Researcher: A loop cysteine is the landmark of this site on CheD, a probable chemoreceptor glutamine deamidase from Bacillota. The binder is an antibody Fv.

The target sequence is: MSSDDIRVGIADYKIGQAPHRIMTVGLGSCIGTIIYDEKSKVGGLSHIMLPDSKPFSAKSDVNPAKFADTAIPLMYQQLKRRVPNGRFKAKVVGGANMFSFKSATSGTGNIGQRNAEAVMEVLKELRIPVVASHTGGNSGRTMIVDLDDFTCMVRIVHQDVIYI

The starting design is: VH: QVQLVQSGAEVKKPGASVKVSCKASGYDINDYLMNWVRQAPGQGLEWMGWILPVYGDTDYAQKVQGRVTMTADTSTSTAYMDLRSLRSDDTAVYYCARLNHLDAHVYMDVWGQGTTVTVSS VL: DIVMTQTPLSLSVTPGQPASISCKSSQSVYDSGRGQQLYWYLQKPGQPPQLLIYEASNRYSGVPDRFSGSGSGTDFTLKISRVEAEDVGIYYCMQLFQLPLTFGQGTKVEIK

Predicted starting complex, target first:
Amino acid sequence: MSSDDIRVGIADYKIGQAPHRIMTVGLGSCIGTIIYDEKSKVGGLSHIMLPDSKPFSAKSDVNPAKFADTAIPLMYQQLKRRVPNGRFKAKVVGGANMFSFKSATSGTGNIGQRNAEAVMEVLKELRIPVVASHTGGNSGRTMIVDLDDFTCMVRIVHQDVIYI
Amino acid sequence: QVQLVQSGAEVKKPGASVKVSCKASGYDINDYLMNWVRQAPGQGLEWMGWILPVYGDTDYAQKVQGRVTMTADTSTSTAYMDLRSLRSDDTAVYYCARLNHLDAHVYMDVWGQGTTVTVSS
Amino acid sequence: DIVMTQTPLSLSVTPGQPASISCKSSQSVYDSGRGQQLYWYLQKPGQPPQLLIYEASNRYSGVPDRFSGSGSGTDFTLKISRVEAEDVGIYYCMQLFQLPLTFGQGTKVEIK
Repeated sequence: MSSDDIRVGIADYKIGQAPHRIMTVGLGSCIGTIIYDEKSKVGGLSHIMLPDSKPFSAKSDVNPAKFADTAIPLMYQQLKRRVPNGRFKAKVVGGANMFSFKSATSGTGNIGQRNAEAVMEVLKELRIPVVASHTGGNSGRTMIVDLDDFTCMVRIVHQDVIYI
Repeated sequence: QVQLVQSGAEVKKPGASVKVSCKASGYDINDYLMNWVRQAPGQGLEWMGWILPVYGDTDYAQKVQGRVTMTADTSTSTAYMDLRSLRSDDTAVYYCARLNHLDAHVYMDVWGQGTTVTVSS
Repeated sequence: DIVMTQTPLSLSVTPGQPASISCKSSQSVYDSGRGQQLYWYLQKPGQPPQLLIYEASNRYSGVPDRFSGSGSGTDFTLKISRVEAEDVGIYYCMQLFQLPLTFGQGTKVEIK
């Protein structure tokens, strides 16, 4: 883990550029989303926790970086300001079902799926193509993106590293 | 500081109901599962069920299925456990405990102080 | 239901000496995505349980390094390398592999 890596915490997003890597750890039911422009080598990485901000709209201190429907548009807006003529693409990682317990029949095991579906729907509405994804399953993940070529390393708990 | 603070002790007769509250501070109750665990006098720990406050989804232990309802009021950051048709063997300390599921790990880390419920004739 | 069996049920330990507690589950608690779903808790007198070890071998934040967990599948061990006065209480193992969540019967640790 390099000291010059850009680290994105839970319920946050950050924008960076080459030659840095940008990363987020601890993707259980949460989703990491990188939106990037290949030519400028600028990308933003979001780590959302919940799909929909609308049930929380009455609260005064809601963090928009927590939700798919607010974090992703806000990050994209900042990316467009930084690279107005960018051709943006996305990669999506996470959304594990951390509660796929035997005998559980409730919707509690669907949080990861709800998050992944929300992120995909927001990206579709923004017309940002998703060129790779590694979502679902029951394993936690770490997402590390090289901002030079946007190779995305996915470190999967109890499994080998993959690249997407 | 993350904290779970429970309502005070209750004394009930058989057949009555009890509703225990668990108020969360220092974190957003919607981000975590809330478990309820009880401990009869001199006995071990028994899981009763859990709720996901953000959606209201629940799972209950079979032993209490049909007698228990777990709810949450997200506006007050408070979870509730309502146990009906009380019997003397429901005498216990009742704990709430949050369960992390957001990162690569799942664990119950923060517990309330406990609520003593005594069921006697 | 997964039965968690602890041995011994009671320990009396001279201060500064090691202690070891065994927990056996009636079936494997290994999950392919979440690892060994075995947890250790300490309940000090008059207090709620507190998490010591998660996923069999990881110390929870703030837990002293004299506590260590090991094991896999059905056989797990909690070790205290040097027992101190504040370690007195009842130790529970718990599984998070399937519902209902279940605990061992507890191991009472005392200083003699």

Modeller: Every structure and binding outcome here is a computed prediction rather than a measurement. H: and L: mark the binder's heavy and light chains, and unprefixed residues are the target's, all numbered sequentially along each chain. Each variant is built on and compared with the parent, the best design so far.

Researcher: Is H:Asn30→Tyr/H:Asp57→Glu predicted to hold the target more firmly than the parent does?

Modeller: No, about as firmly, so the parent stays. H:Tyr30 rests against Phe56, as the asparagine does. The longer H:Glu57 keeps the salt bridge to Arg114 but gives up packing against Gly107 and Thr108.

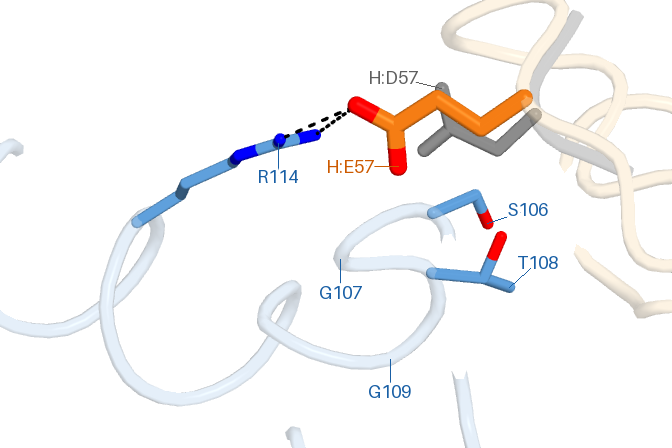
H:Asp57→Glu, old side chain gray and new orange, with target residues including Gly107, Thr108 and Arg114 in blue. Each close-up shows one of several predicted models, with close polar atoms joined by dashes; the text goes by what most predictions agree on, which may be fewer bonds.

Researcher: Briefly: H:Met34→Ile and binding?

Modeller: No notable predicted effect, and the swap is not kept. Neither hydrophobic side chain makes lasting contact with the target.

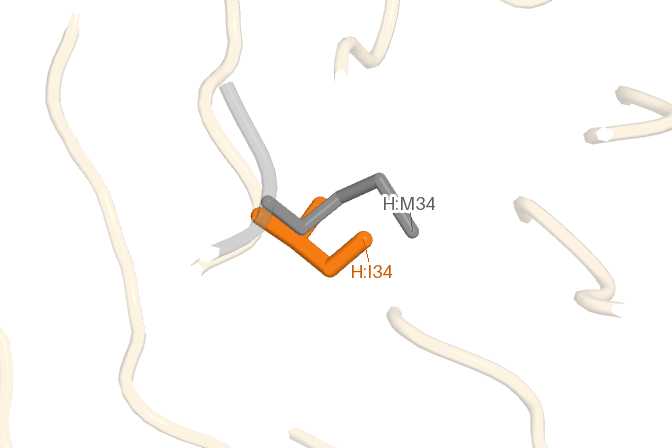
H:Met34→Ile, with no target residue near enough to draw.

Researcher: Up, down, or flat: predicted binding after L:Arg34→Ile?

Modeller: Down. Arginine lies against Met98 and Phe101, whereas the shorter, branched isoleucine reaches only Met98. L:Leu96 also loses Phe101, and H:His101 loses a hydrogen bond to Ser29. Arginine's reach probably helps it span this hydrophobic loop.

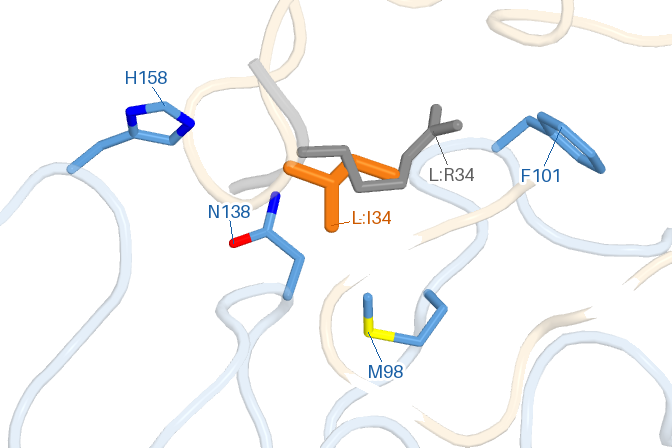
L:Arg34→Ile with Met98, Phe101, Asn138 and His158.

Researcher: Say what H:Ala104→Gly does to the interaction.

Modeller: It loosens the modelled interaction. Either residue only grazes the target around Gly26 and Gly140, but with glycine, H:His101 loses Ile111 and a backbone hydrogen bond to Ser29, and H:Leu102 loses Cys30. Removing the methyl group may leave this loop, CDR-H3, too flexible to seat them.

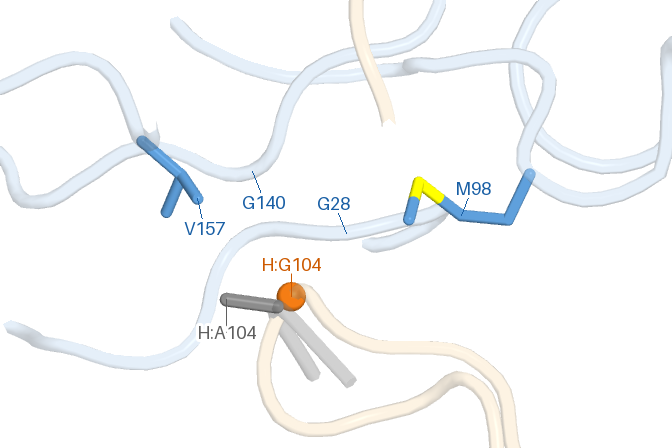
H:Ala104→Gly with Gly28, Met98, Gly140 and Val157.

Researcher: What's the predicted effect of H:Leu102→Phe/H:Val106→Ala on binding?

Modeller: Positive, and this becomes the parent. H:Phe102 keeps leucine's contacts with Ile10 and Met49, drops Cys30, and hydrogen-bonds backbone to backbone with Ser29 as well as Gly28. H:Ala106 meets Phe99 where valine meets Met98. Elsewhere, L:Leu96 shifts from Phe101 to Phe99, and H:Asp57 loses Thr108. A larger ring and a smaller neighbour may fit this hydrophobic surface better, though neither swap can be credited alone.

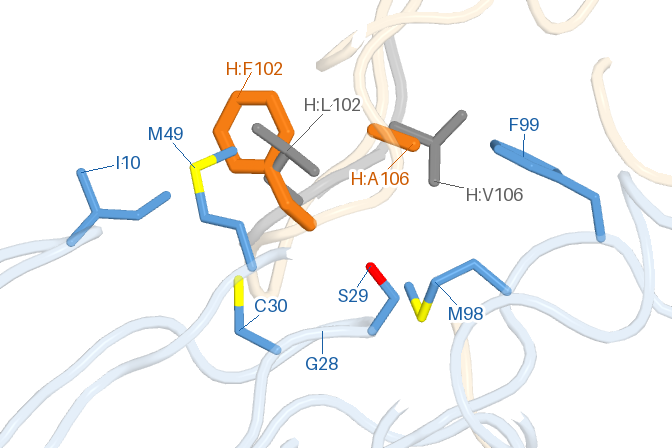
H:Leu102→Phe/H:Val106→Ala with Ile10, Gly28, Ser29, Cys30, Met49, Met98 and Phe99.

Researcher: Does H:Tyr55→Phe/L:Leu96→Gly leave the target bound more firmly?

Modeller: No, less firmly in the prediction. H:Phe55 retains tyrosine's packing against Arg114 and adds Pro51, but L:Gly96 gives up Phe99 and merely brushes Phe101. Losing leucine's hydrophobic cover is a plausible cause, although the missing tyrosine hydroxyl could also matter.

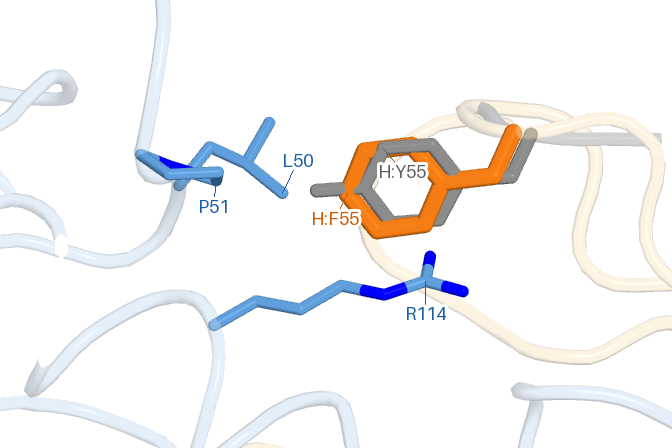
H:Tyr55→Phe with Leu50, Pro51 and Arg114.

Researcher: Briefly: H:Leu99→Ala/H:Asp103→Pro and binding?

Modeller: The pair greatly impairs predicted binding. In the parent, H:Leu99 sits against Phe99, while H:Asp103 skims Gly26 to Gly28 and Met98. The variant cannot be placed reliably, so its contacts are unknown. Alanine may leave a cavity, and proline may distort the loop.

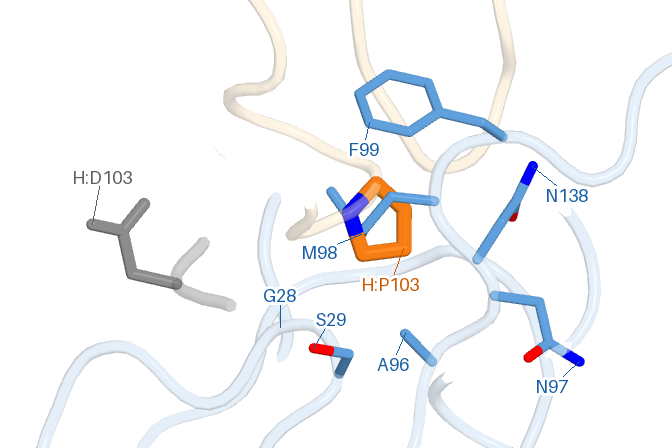
H:Asp103→Pro, overlaid on the parent's pose, with Gly28, Ser29, Met98 and Phe99.

Researcher: Up, down, or flat: predicted binding after H:Asn30→Asp?

Modeller: Flat, so the parent stays. Aspartate keeps the Phe56 contact and adds a salt bridge to Lys59. The cost of stripping water from the charges may cancel their attraction.

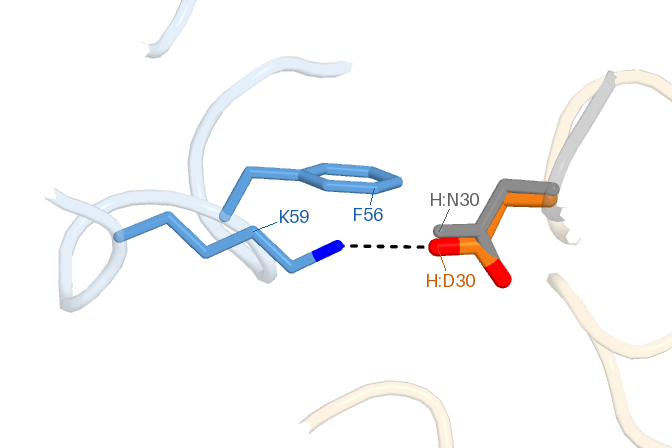
H:Asn30→Asp with Phe56 and Lys59.

Researcher: Say what H:Asn30→Arg does to the interaction.

Modeller: It loosens the predicted interaction. Arginine still touches Phe56 and gains a hydrogen bond to Ser60, so the contacts don't explain the decline. A positive charge near Lys59, or the cost of ordering a flexible side chain, might.

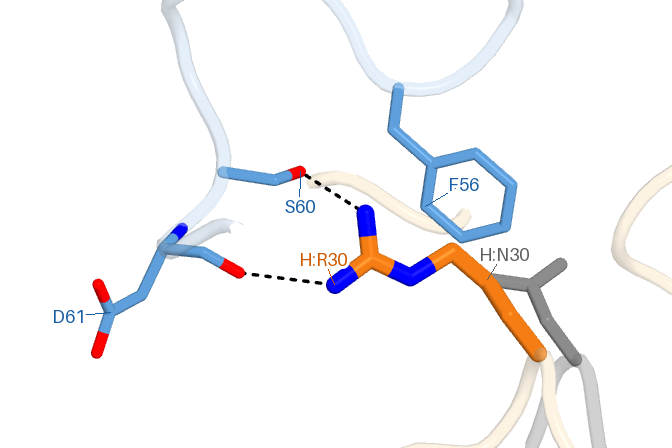
H:Asn30→Arg with Phe56, Ser60 and Asp61.

Researcher: What's the predicted effect of H:Leu99→Lys/L:Arg34→Met on binding?

Modeller: Strongly negative. No dependable arrangement emerges, so only the parent offers clues. Lysine would put a charge where leucine meets the ring of Phe99. Methionine cannot donate arginine's hydrogen bond to the Met98 backbone, and might disturb its packing against Met98, Phe101 and Asn138.

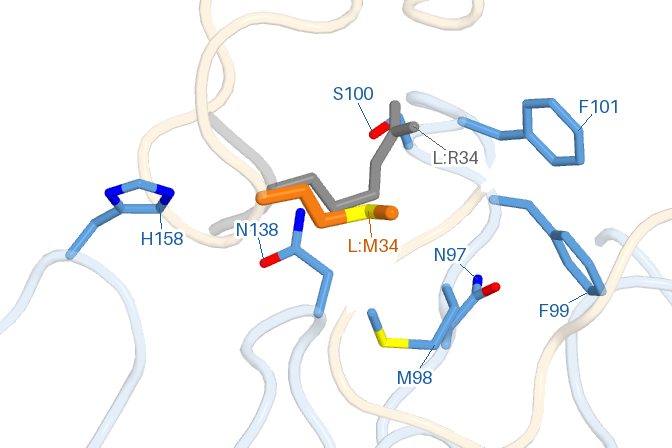
L:Arg34→Met with Met98, Phe99, Phe101 and Asn138.

Researcher: Does H:Asp57→Glu alone leave the target bound more firmly?

Modeller: Yes, more firmly in the prediction, and it is carried forward. Both acids touch Gly107 and pair with Arg114, so the contacts show no clear cause. The extra methylene may allow better salt-bridge geometry. Its earlier neutral showing involves a different parent and an accompanying swap.

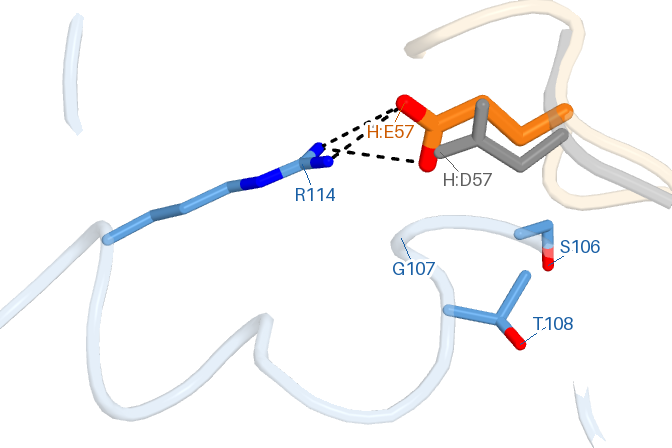
H:Asp57→Glu with Ser106, Gly107, Thr108 and Arg114.

Researcher: Briefly: H:Asn30→Tyr/H:Asp103→Ser and binding?

Modeller: The pair improves predicted binding and joins the parent. Tyrosine's broad ring reaches Leu50 and Lys59 in addition to Phe56. H:Ser103 touches the target as lightly as aspartate does, but neighbouring H:Ala104 gains a backbone hydrogen bond with Gly26. Wider packing, a better seated CDR-H3, or both could be responsible.

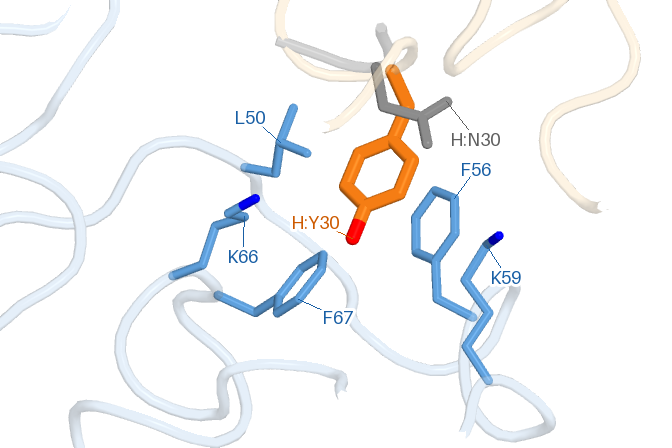
H:Asn30→Tyr with Leu50, Phe56, Lys59, Lys66 and Phe67.

Researcher: Up, down, or flat: predicted binding after H:Leu33→His/H:Asp59→Glu?

Modeller: Far down. H:Asp59 lies against Ala104 and hydrogen-bonds to the side chains and backbones of Thr105 and Ser106, whereas glutamate keeps only a bond to Thr105. H:His33 retains Phe99 but loses Thr108. New CDR-H1 contacts appear, while others go, including the backbone bond from H:Phe102 to Ser29. Glutamate may be too long for this polar loop, or histidine too polar for leucine's place.

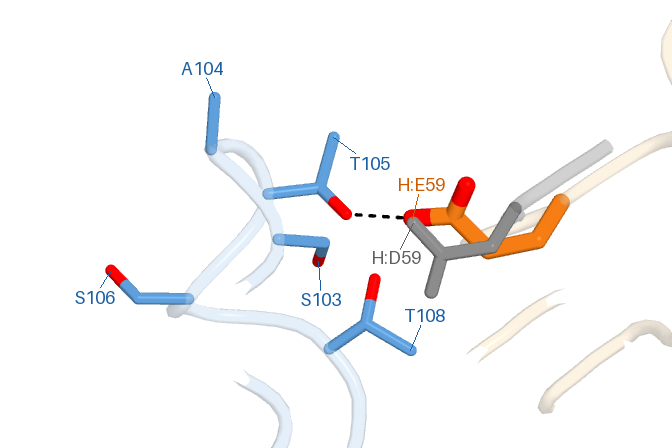
H:Asp59→Glu with Ala104, Thr105, Ser106 and Thr108.

Researcher: Say what L:Gln98→Val/L:Leu99→Val does to the interaction.

Modeller: It loosens the modelled interaction. L:Val98 loses glutamine's faint touch on Phe101, and L:Val99 meets Lys102 instead of Phe101 and Ala104. H:Leu33, H:Trp50 and H:Leu52 all lose Thr108, suggesting that the shorter side chains let this stretch of the target shift.

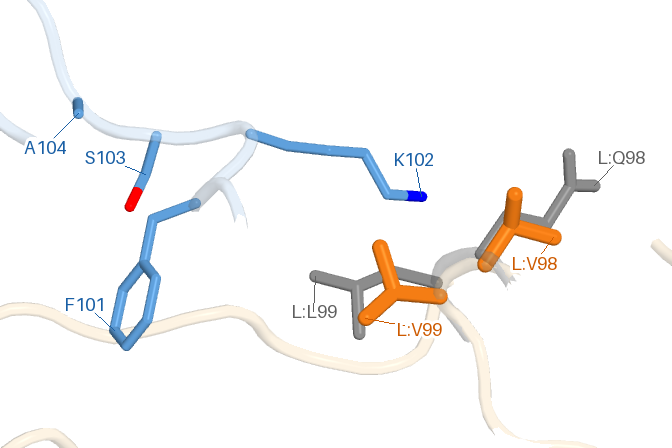
L:Gln98→Val/L:Leu99→Val with Phe101, Lys102, Ser103 and Ala104.

Researcher: What's the predicted effect of L:Asp31→His on binding?

Modeller: Strongly negative. Aspartate hydrogen-bonds to Asn138, while histidine only leans against it. The heavy chain gains some contacts, but H:Tyr30 loses Leu50, and H:Asp59 loses Ala104 and the Thr105 backbone. Replacing a compact acceptor with a bulkier ring seems to unsettle even distant parts of the interface.

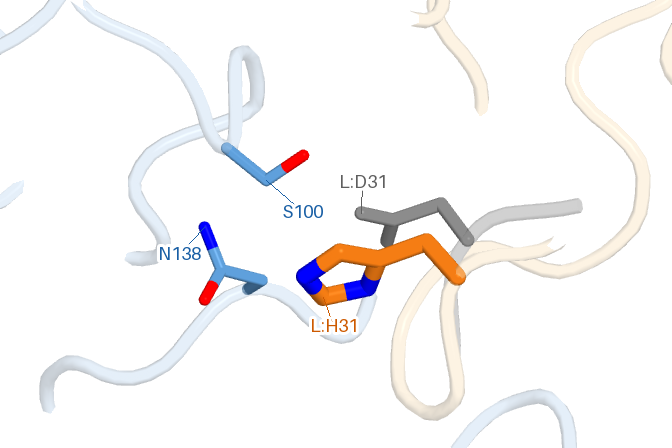
L:Asp31→His with Ser100 and Asn138.

Researcher: Does H:Glu57→His leave the target bound more firmly?

Modeller: No, far less firmly in the prediction. Histidine preserves this parent's hydrogen bond to the Gly107 backbone and packs against Ser106 and Gly107, but the Arg114 salt bridge disappears. Both aspartate and glutamate make that bridge, so negative charge is probably what counts.

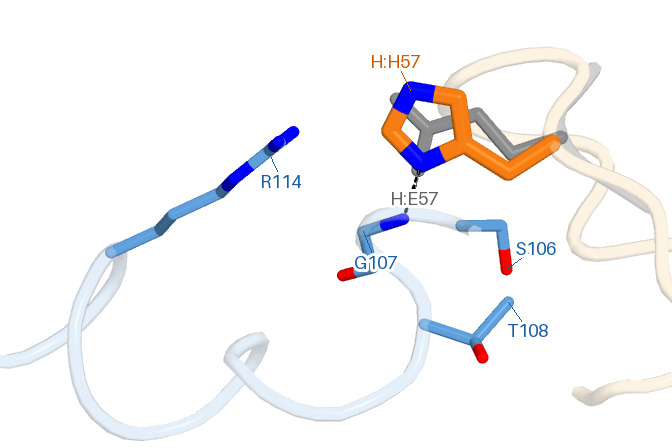
H:Glu57→His with Ser106, Gly107, Thr108 and Arg114.

Researcher: Briefly: H:His101→Asn/H:Ala104→Phe and binding?

Modeller: The pair severely impairs predicted binding, and the variant's placement is uncertain. In the parent, H:His101 hydrogen-bonds to Ser29 and nestles against Phe99 and Ile111, while H:Ala104 fits against Gly26 and Gly140. Asparagine lacks the ring for that packing, and phenylalanine may have no room beside the glycines.

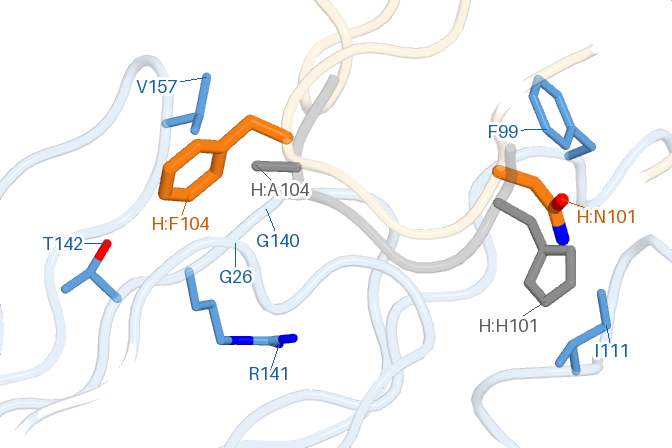
H:His101→Asn/H:Ala104→Phe with Gly26, Phe99, Ile111, Gly140 and Val157.

Researcher: Which design comes out best overall?

Modeller: The one carrying H:Asn30→Tyr/H:Asp57→Glu/H:Leu102→Phe/H:Asp103→Ser/H:Val106→Ala, with the light chain unchanged. It is predicted to bind far better than the start, and its interface is modelled with confidence.

Its sequence is: VH: QVQLVQSGAEVKKPGASVKVSCKASGYDIYDYLMNWVRQAPGQGLEWMGWILPVYGETDYAQKVQGRVTMTADTSTSTAYMDLRSLRSDDTAVYYCARLNHFSAHAYMDVWGQGTTVTVSS VL: DIVMTQTPLSLSVTPGQPASISCKSSQSVYDSGRGQQLYWYLQKPGQPPQLLIYEASNRYSGVPDRFSGSGSGTDFTLKISRVEAEDVGIYYCMQLFQLPLTFGQGTKVEIK

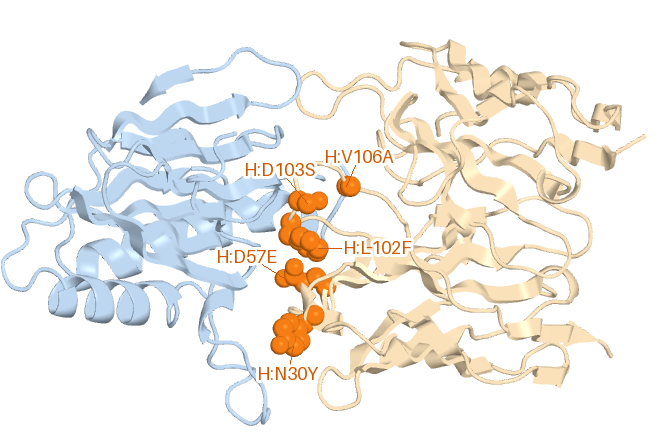
The whole final complex, target pale blue and binder pale orange, with side chains that differ from the start as orange spheres.

Researcher: What does this target want from a binder?

Modeller: The predictions favor a CDR-H3 whose backbone pairs with Gly26, Gly28 and Ser29. In the best design, H:His101 offers both a ring and hydrogen bonding, H:Phe102 covers Ile10, Cys30 and Met49, and H:Ser103, H:Ala104 and H:Ala106 stay small. Around Met98, Phe99 and Phe101, they favor hydrophobic cover from H:Leu33, H:Trp50, H:Leu99, L:Leu96 and L:Leu99, plus the long L:Arg34. The aromatic H:Tyr30 extends the packing near Phe56.

They also favor well placed acids: H:Glu57 for Arg114, L:Asp31 for Asn138, and the short H:Asp59 for Thr105 and Ser106. H:Asp28 and H:Asp31 pair with Lys66, though no variant probes them.

Single swaps argue against histidine in place of H:Glu57 or L:Asp31, isoleucine for L:Arg34, glycine for H:Ala104, and arginine at H:30. Paired swaps, where blame is less certain, argue against shrinking those leucines or making them polar, lengthening H:Asp59, replacing H:His101, and placing proline at H:103 or bulk at H:104.